A tyrosine on a strand, with a phenylalanine on another strand and charged helical surface nearby, marks this site on prefoldin subunit 1 from Sordariomycetes.

Target sequence: MPTPHLFKQRELRHNKSVSPSAASVFQQTKMSISNEALQKLAREIEVQAASAQQQIGIARTQIAGKQREERLVKLTLSELSGLPNETVVYEGVGKMFAAIPVTDMAQKLEGQTRDLDNEVEKLRKRLVYLETTHKNSREHIEQMLRKA

Starting minibinder, 67 residues: SNNNRIPIYILDGESAIIRFIANDKLRFLRVPAELAEEYARAIGVAVREGRYKEDEDGELELDLEFQ

Here is the predicted structure of the unmutated complex.
């Protein structure tokens, strides 16, 4: 495997900007320790990986929530689709209800589904980025340890 | 402004059908047409304030407050 120049790993032997977060690792034998600088870099990458994992969880929860909301909008559209086009529905506006043609309500709800689709797509792209970054961080640590 | 959690109702002769969402499910309630707006408003408030519970059979019990 090629070993491209890593901006910090070759020259940051004494980087102390990151506190260790792996307090559960009281015995350092699961890492092949070659020097103090390499061990500090590995810990810094693990902190970044943990942060990415948290953001992945948040993004997945957001996607699930938006997909659930979209499903409910589509169910409402299905119920409205069985009504004559001349039907008037009453929608809550503050403390009042306003009459709106069912066709206008359907158009509004269809816009909501398109907006939710767009939001989910943006979150999916962010999720791919986060998952790729997390995997690359773990693979990078393993490669560094293998060369030691 | 037009959240899918806001109640909608439709007049059907002497009755009205109120469509609302509670506990992530689409729900319907049929009431006399003359009471439609009052019930829809009360349902909207109860849902917004979380004053409902689902029983073991999946039926929704609303704690409605009328003004």
């Amino acid at each position: 495997m090629p070993t491209p120049h890593l901006f910090k790993q070759r020259e940051l032997r004494h980087n102390k900007s990151v506190s260790p977060s792996a307090a559960s690792v009281f015995q350092q034998t699961k890492m092949s320790i070659s020097n103090e600088a390499l061990q500090k870099l590995a810990r810094e990458i693990e902190v970044q990986a943990a942060s990415a994992q948290q953001q992945i969880g948040i993004a997945r929860t957001q996607i699930a929530g938006k997909q659930r909301e979209e499903r409910l909008v589509k169910l409402t559209l299905s119920e409205l689709s069985g009504l004559p086009n001349e039907t008037v529905v009453y929608e809550g506006v503050g403390k009042m209800f306003a009459a709106i043609p069912v066709t206008d309500m359907a158009q509004k709800l269809e816009g909501q589904t398109r907006d939710l689709d767009n939001e989910v797509e943006k979150l999916r792209k962010r999720l791919v980025y986060l998952e790729t970054t997390h995997k690359n961080s773990r693979e990078h640590i393993e490669q560094m340890l293998r060369k030691a | 402004s037009n959240n899918n959690r806001i109640p909608i109702y439709i007049l059907d002769g002497e009755s009205a059908i109120i469509r609302f969402i509670a506990n992530d499910k689409l729900r319907f309630l049929r009431v006399p047409a003359e009471l439609a707006e009052e019930y829809a408003r009360a349902i909207g408030v109860a849902v917004r304030e979380g004053r409902y519970k689902e029983d073991e059979d999946g039926e929704l019990e609303l704690d409605l407050e009328f003004q």

All structures and binding effects here are computed, and none has been checked by experiment.

That tyrosine is target Y90, which shares a backbone hydrogen bond with Y9 in the binder's first strand. The binder's second and third strands face target L72, L75, T76 and E79, while its helix lies against target F97. Each step is compared with the template, the best design so far.

## Step 1

Q: What does I10->R/L26->K/F28->D do?

A: It is predicted to diminish binding. In the template, these strand residues touch target V89, L75 and E79 respectively, but the variant cannot be placed reliably. Charges probably suit the first two, nonpolar partners poorly, and aspartate may repel the glutamate.

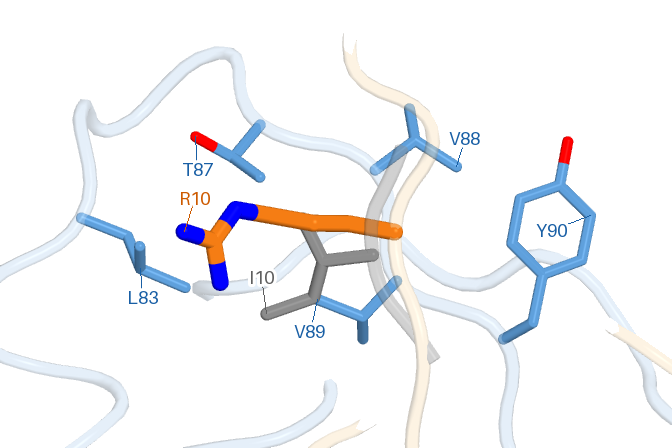
I10->R near target V89 and Y90, with the old side chain gray, the new one orange and target residues blue. Only one of the repeated predictions is pictured each time, with dashes for its possible hydrogen bonds; the description keeps to bonds found in a majority of the models.

## Step 2

Q: How does N4->E/R19->K fare?

A: Predicted affinity decreases. Binder loop residue N4 rests on target V73, and R19, in the second strand, hydrogen-bonds to target T76. Lysine may not reproduce arginine's bonding geometry, though the variant's placement is too uncertain to tell.

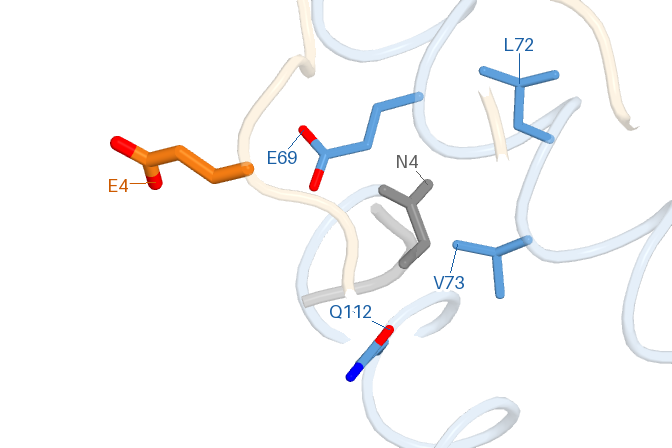
N4->E, overlaid on the template's pose, near target E69 and V73.

## Step 3

Q: What happens with I6->P?

A: Predicted binding is essentially unchanged, so the template stays. Either loop residue touches target G92. Binder R5 gains a salt bridge to target E69 and a hydrogen bond to target Q112, perhaps offset by binder N4 leaving target V73 and R19 losing its hydrogen bond to target T76.

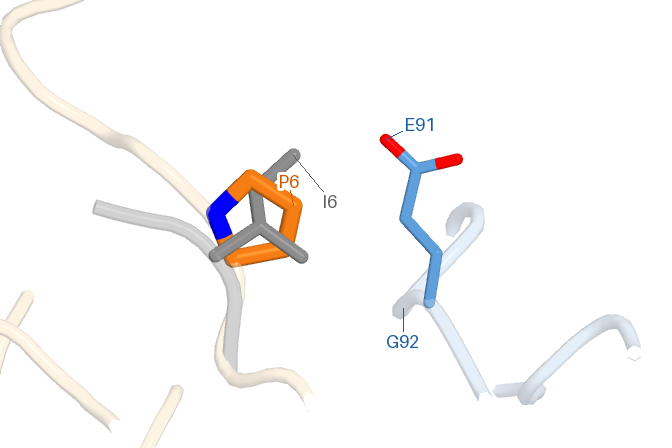
I6->P beside target E91 and G92.

## Step 4

Q: What is the effect of N2->D/I10->L/E37->L?

A: This is expected to be a weaker binder. In the template, N2 only grazes target Q112, I10 meets target V89, and helix residue E37 meets target F97. No dependable arrangement emerges for the variant, leaving the cause unresolved.

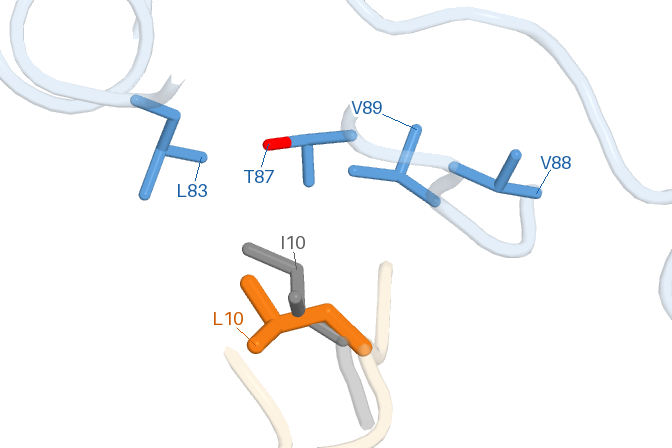
I10->L near target L83, T87 and V89.

## Step 5

Q: How do the loop mutations N2->G/D24->P compare?

A: They bring a large predicted loss. Binder N2 hardly reaches the target, whereas D24 forms a salt bridge with target R68. Proline removes that charge and may distort the loop between strands, but there is no trustworthy model of the new complex.

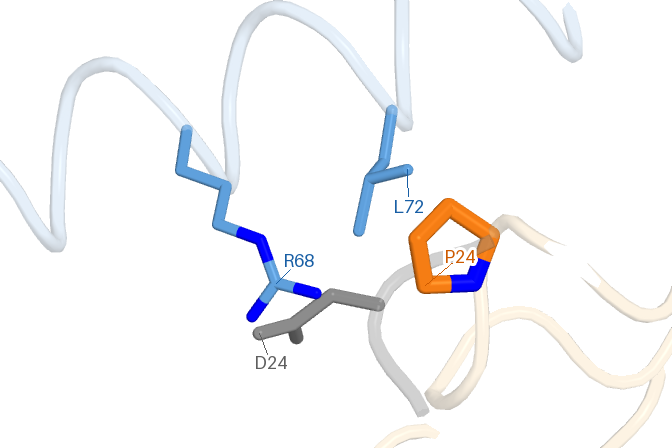
D24->P near target R68 and L72.

## Step 6

Q: What follows from F28->K/V45->E?

A: Predicted affinity increases, and this becomes the template. On the binder's third strand, F28 merely leans on target E79, while K28 forms a salt bridge with it. Helix position 45 makes no lasting target contact either way. Charge pairing is a plausible explanation, although the mutations are not tested separately.

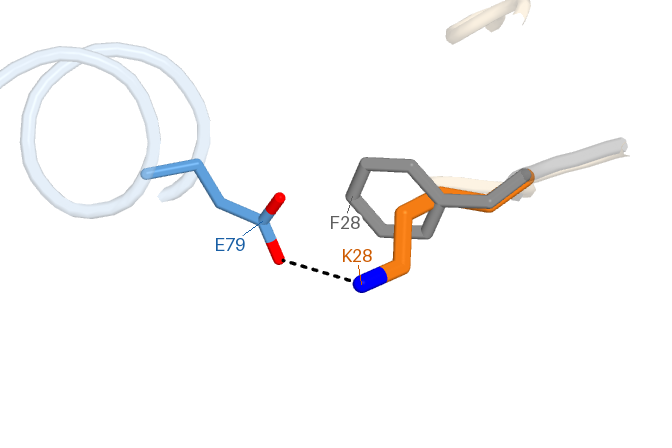
F28->K beside target E79.

## Step 7

Q: What does I8->P do in the first strand?

A: It is predicted to diminish binding sharply. Binder I8 sits against target V89 and E91, and the variant finds no convincing position. Proline lacks a backbone NH and fits strands poorly, so it probably disturbs the pairing next door.

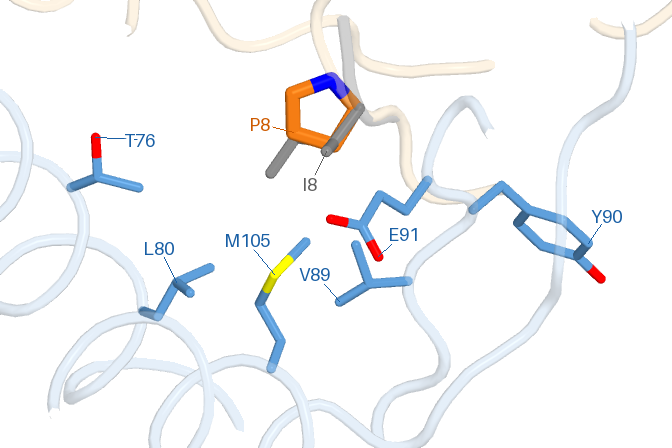
I8->P near target V89, E91 and M105.

## Step 8

Q: How does Y9->L/L26->D/A40->S turn out?

A: Predicted affinity decreases greatly. In the template, Y9 contacts target Y90 and F97, A40 also meets F97, and L26 touches target E79. The variant's docking is uncertain, but it plausibly covers the aromatic rings less well and sets acid against acid.

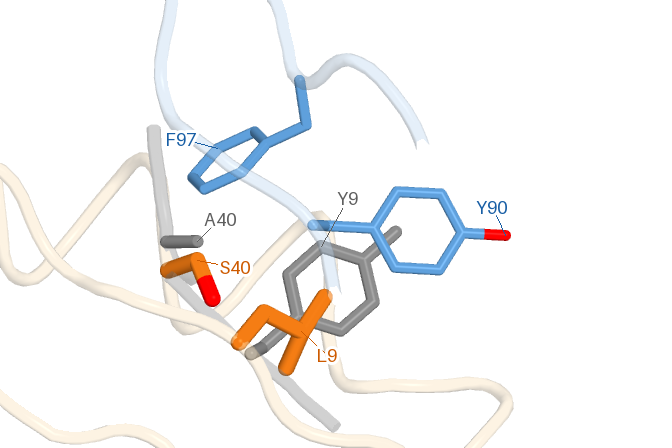
Y9->L/A40->S near target Y90 and F97.

## Step 9

Q: What about K28->N/E37->M?

A: A much weaker binder is expected. Asparagine cannot keep binder K28's salt bridge to target E79, and methionine replaces a helix residue lying on target F97. Either could matter, and the variant yields no reliable contacts to decide between them.

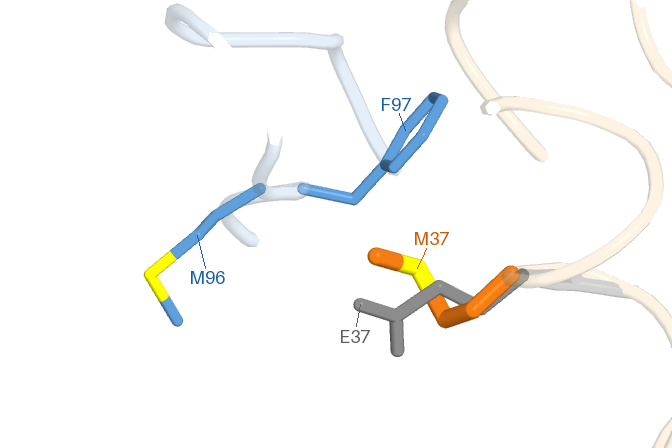
E37->M, overlaid on the template's pose, near target M96 and F97.

## Step 10

Q: What does I6->P do on the present template?

A: It is predicted to boost binding greatly and is carried forward. P6 keeps the contact with target G92 as the binder shifts. Binder R5 gains a salt bridge to target E69 and a hydrogen bond to target Q112, while K28 loses its bridge to target E79.

Proline may stiffen the loop in a shape that presents R5. Yet R5 gains the same contacts in step 3, so they alone do not explain the result. The benefit appears to depend on the background, which now includes K28 and E45.

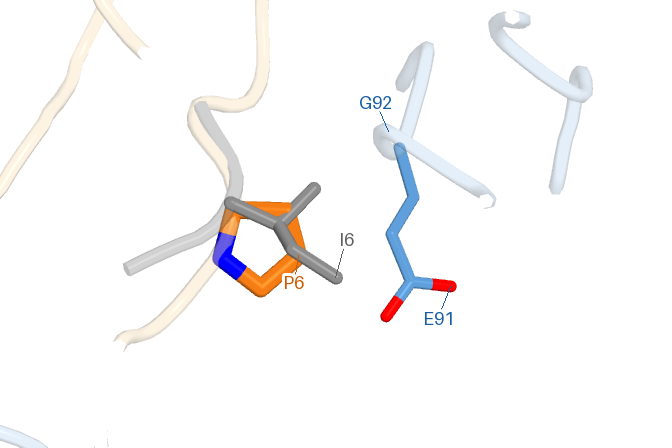
I6->P next to target E91 and G92.

## Step 11

Q: How does the neighbouring mutation P7->V fare?

A: The result is a predicted loss. Valine keeps the backbone hydrogen bond to target G92 and touches target F97, but the binder moves. Its R5 gives up target Q112 to binder N3 and approaches the like-charged target R68, and its P6 leaves G92. Proline's rigidity may help hold this loop in place.

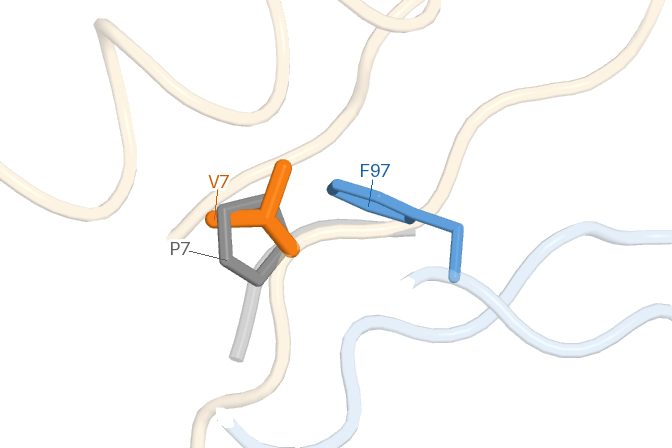
P7->V beside target F97.

## Step 12

Q: What comes of R5->I/Y9->F?

A: Predicted affinity falls steeply. Binder I5 still touches target V73 but lacks arginine's bonds to target E69 and Q112. The binder shifts, and its P6 and P7 disengage from target G92. Since F9 retains the tyrosine's contacts, losing arginine is the likelier cause.

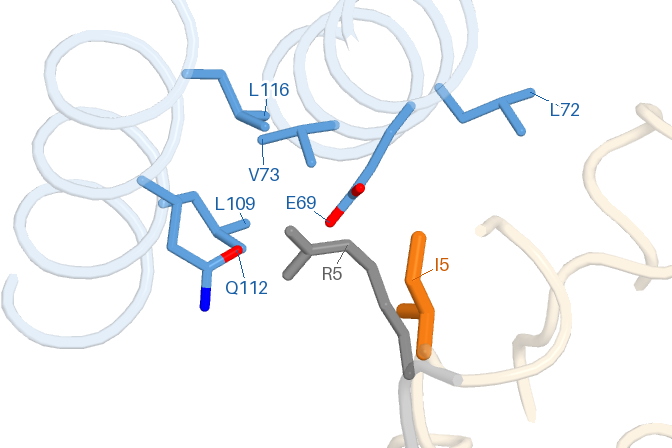
R5->I near target E69, V73 and Q112.

## Step 13

Q: How does N3->Q/I10->V/R19->F compare?

A: It is expected to be a stronger binder and becomes the template. Binder position 3 still has no steady partner, and V10 touches target V89 as I10 does. F19 lies against target E79 without R19's salt bridge, while binder K28 regains its own bridge to that residue. This division of packing and charge pairing may help, but no single mutation can be credited.

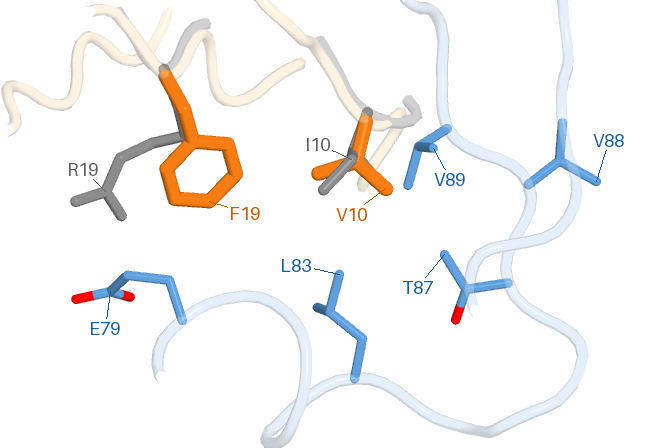
I10->V/R19->F near target E79, L83 and V89.

## Step 14

Q: What does R41->I do in the binder's helix?

A: Predicted affinity holds level, and the mutation is not kept. A hydrogen bond to the backbone of target K95 gives way to nonpolar contact with target F97, apparently an even trade.

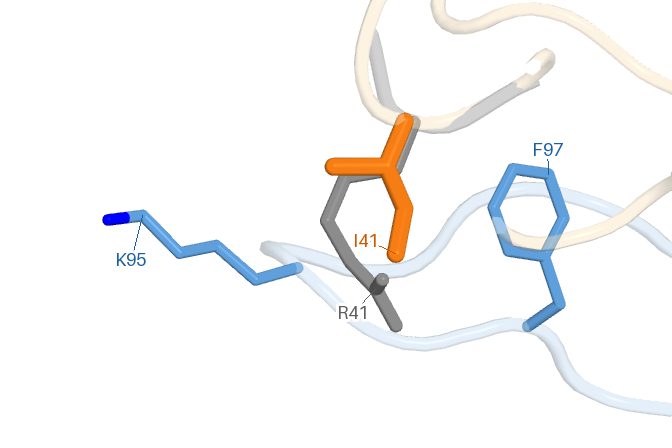
R41->I near target K95 and F97.

## Step 15

Q: What is the effect of I8->L/Y9->F/V10->I?

A: Little change in binding is predicted, so the template stands. Binder L8 adds target E91 to its neighbours, I10 adds target L83 and T87, and F9 preserves the contacts with target Y90 and F97. The strand seems to tolerate similar hydrophobic residues, with no need here for the tyrosine hydroxyl.

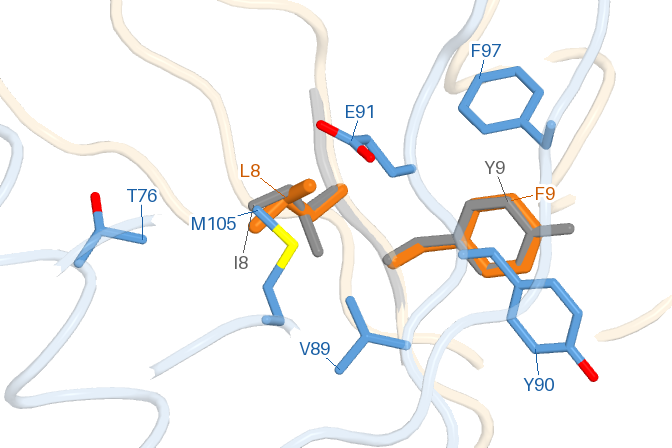
I8->L/Y9->F near target V89, Y90, F97 and M105.

## Step 16

Q: How does D24->W fare?

A: It is expected to bind about as well and is not adopted. In this template, loop residue D24 only brushes target R68, R71 and L72. Tryptophan settles against R68 and L72, but the extra contact brings no evident advantage.

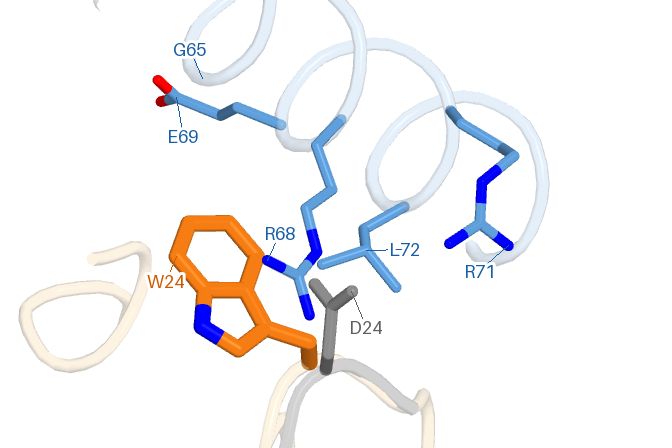
D24->W near target R68, R71 and L72.

## Step 17

Q: What happens with Y9->Q/L26->Y/E37->P?

A: The predicted loss is large. Binder Y9 and E37 normally flank target F97, with Y9 also on target Y90, while L26 covers target L75 and E79. The variant has no well-defined binding mode. Losing the ring at 9, crowding at 26 and proline in the helix could each contribute.

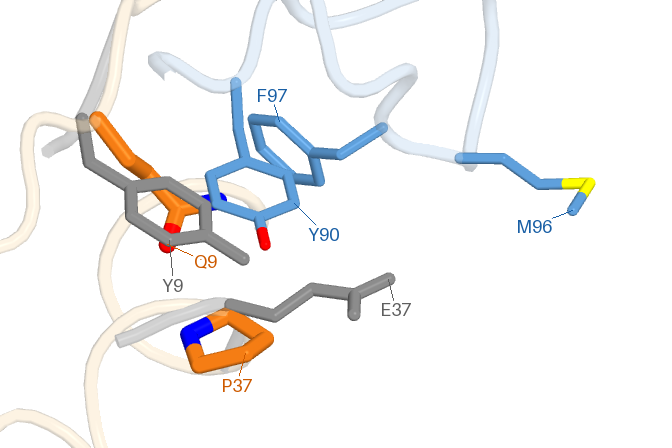
Y9->Q/E37->P near target Y90, M96 and F97.

## Step 18

Q: What does R41->W do?

A: Predicted binding stays about the same, and the template is retained. Tryptophan rests against target K95 instead of hydrogen-bonding to its backbone, and binder V10 picks up target L83. Together with step 14, this suggests a permissive position.

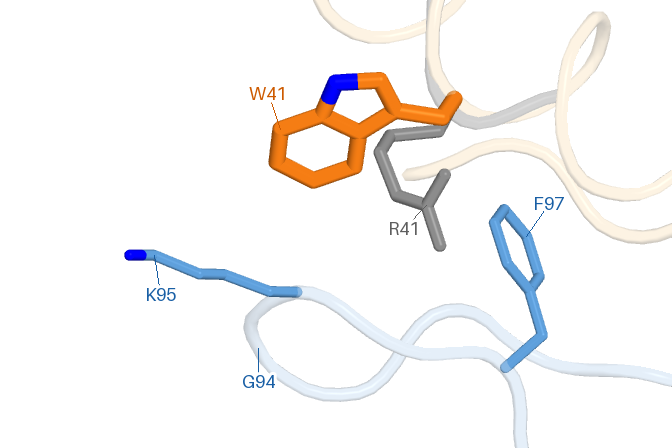
R41->W near target G94, K95 and F97.

## The final design

The best design is the template from step 13, expected to be a far stronger binder than the start. It carries N3->Q/I6->P/I10->V/R19->F/F28->K/V45->E.

Final sequence: SNQNRPPIYVLDGESAIIFFIANDKLRKLRVPAELAEEYARAIGEAVREGRYKEDEDGELELDLEFQ

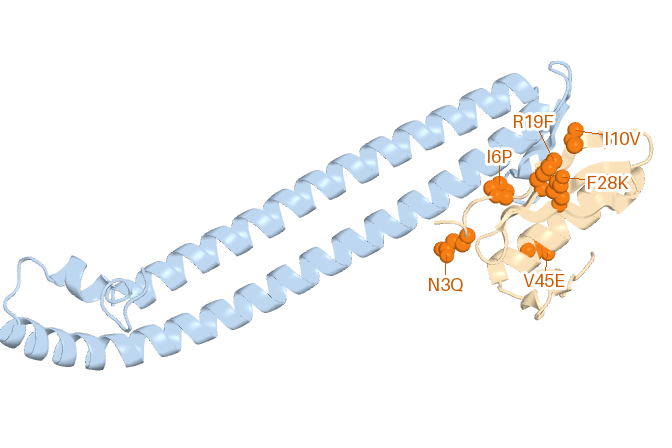
The whole final complex, with the target pale blue, the binder pale orange and side chains that differ from the start as orange spheres.

The predictions favor a binder strand paired with target Y90, with an aromatic residue at 9 and aliphatic residues at 8 and 10 against target V89. In the preceding loop, they favor prolines at 6 and 7 beside target G92, and arginine at 5 reaching target E69 and Q112. Along the target helix, the preferred design has hydrophobic residues at 19, 21 and 26, with lysine at 28 opposite target E79. Binder E37 and A40 cover target F97, while position 41 accepts varied side chains and 24 accepts tryptophan.

The predictions argue against proline at binder position 8 and valine at 7. With less certainty, because the mutations come in groups, they also discourage proline at 24 or 37, charges at 10 or 26, a nonaromatic residue at 9, and removing the positive charge at 5 or 28.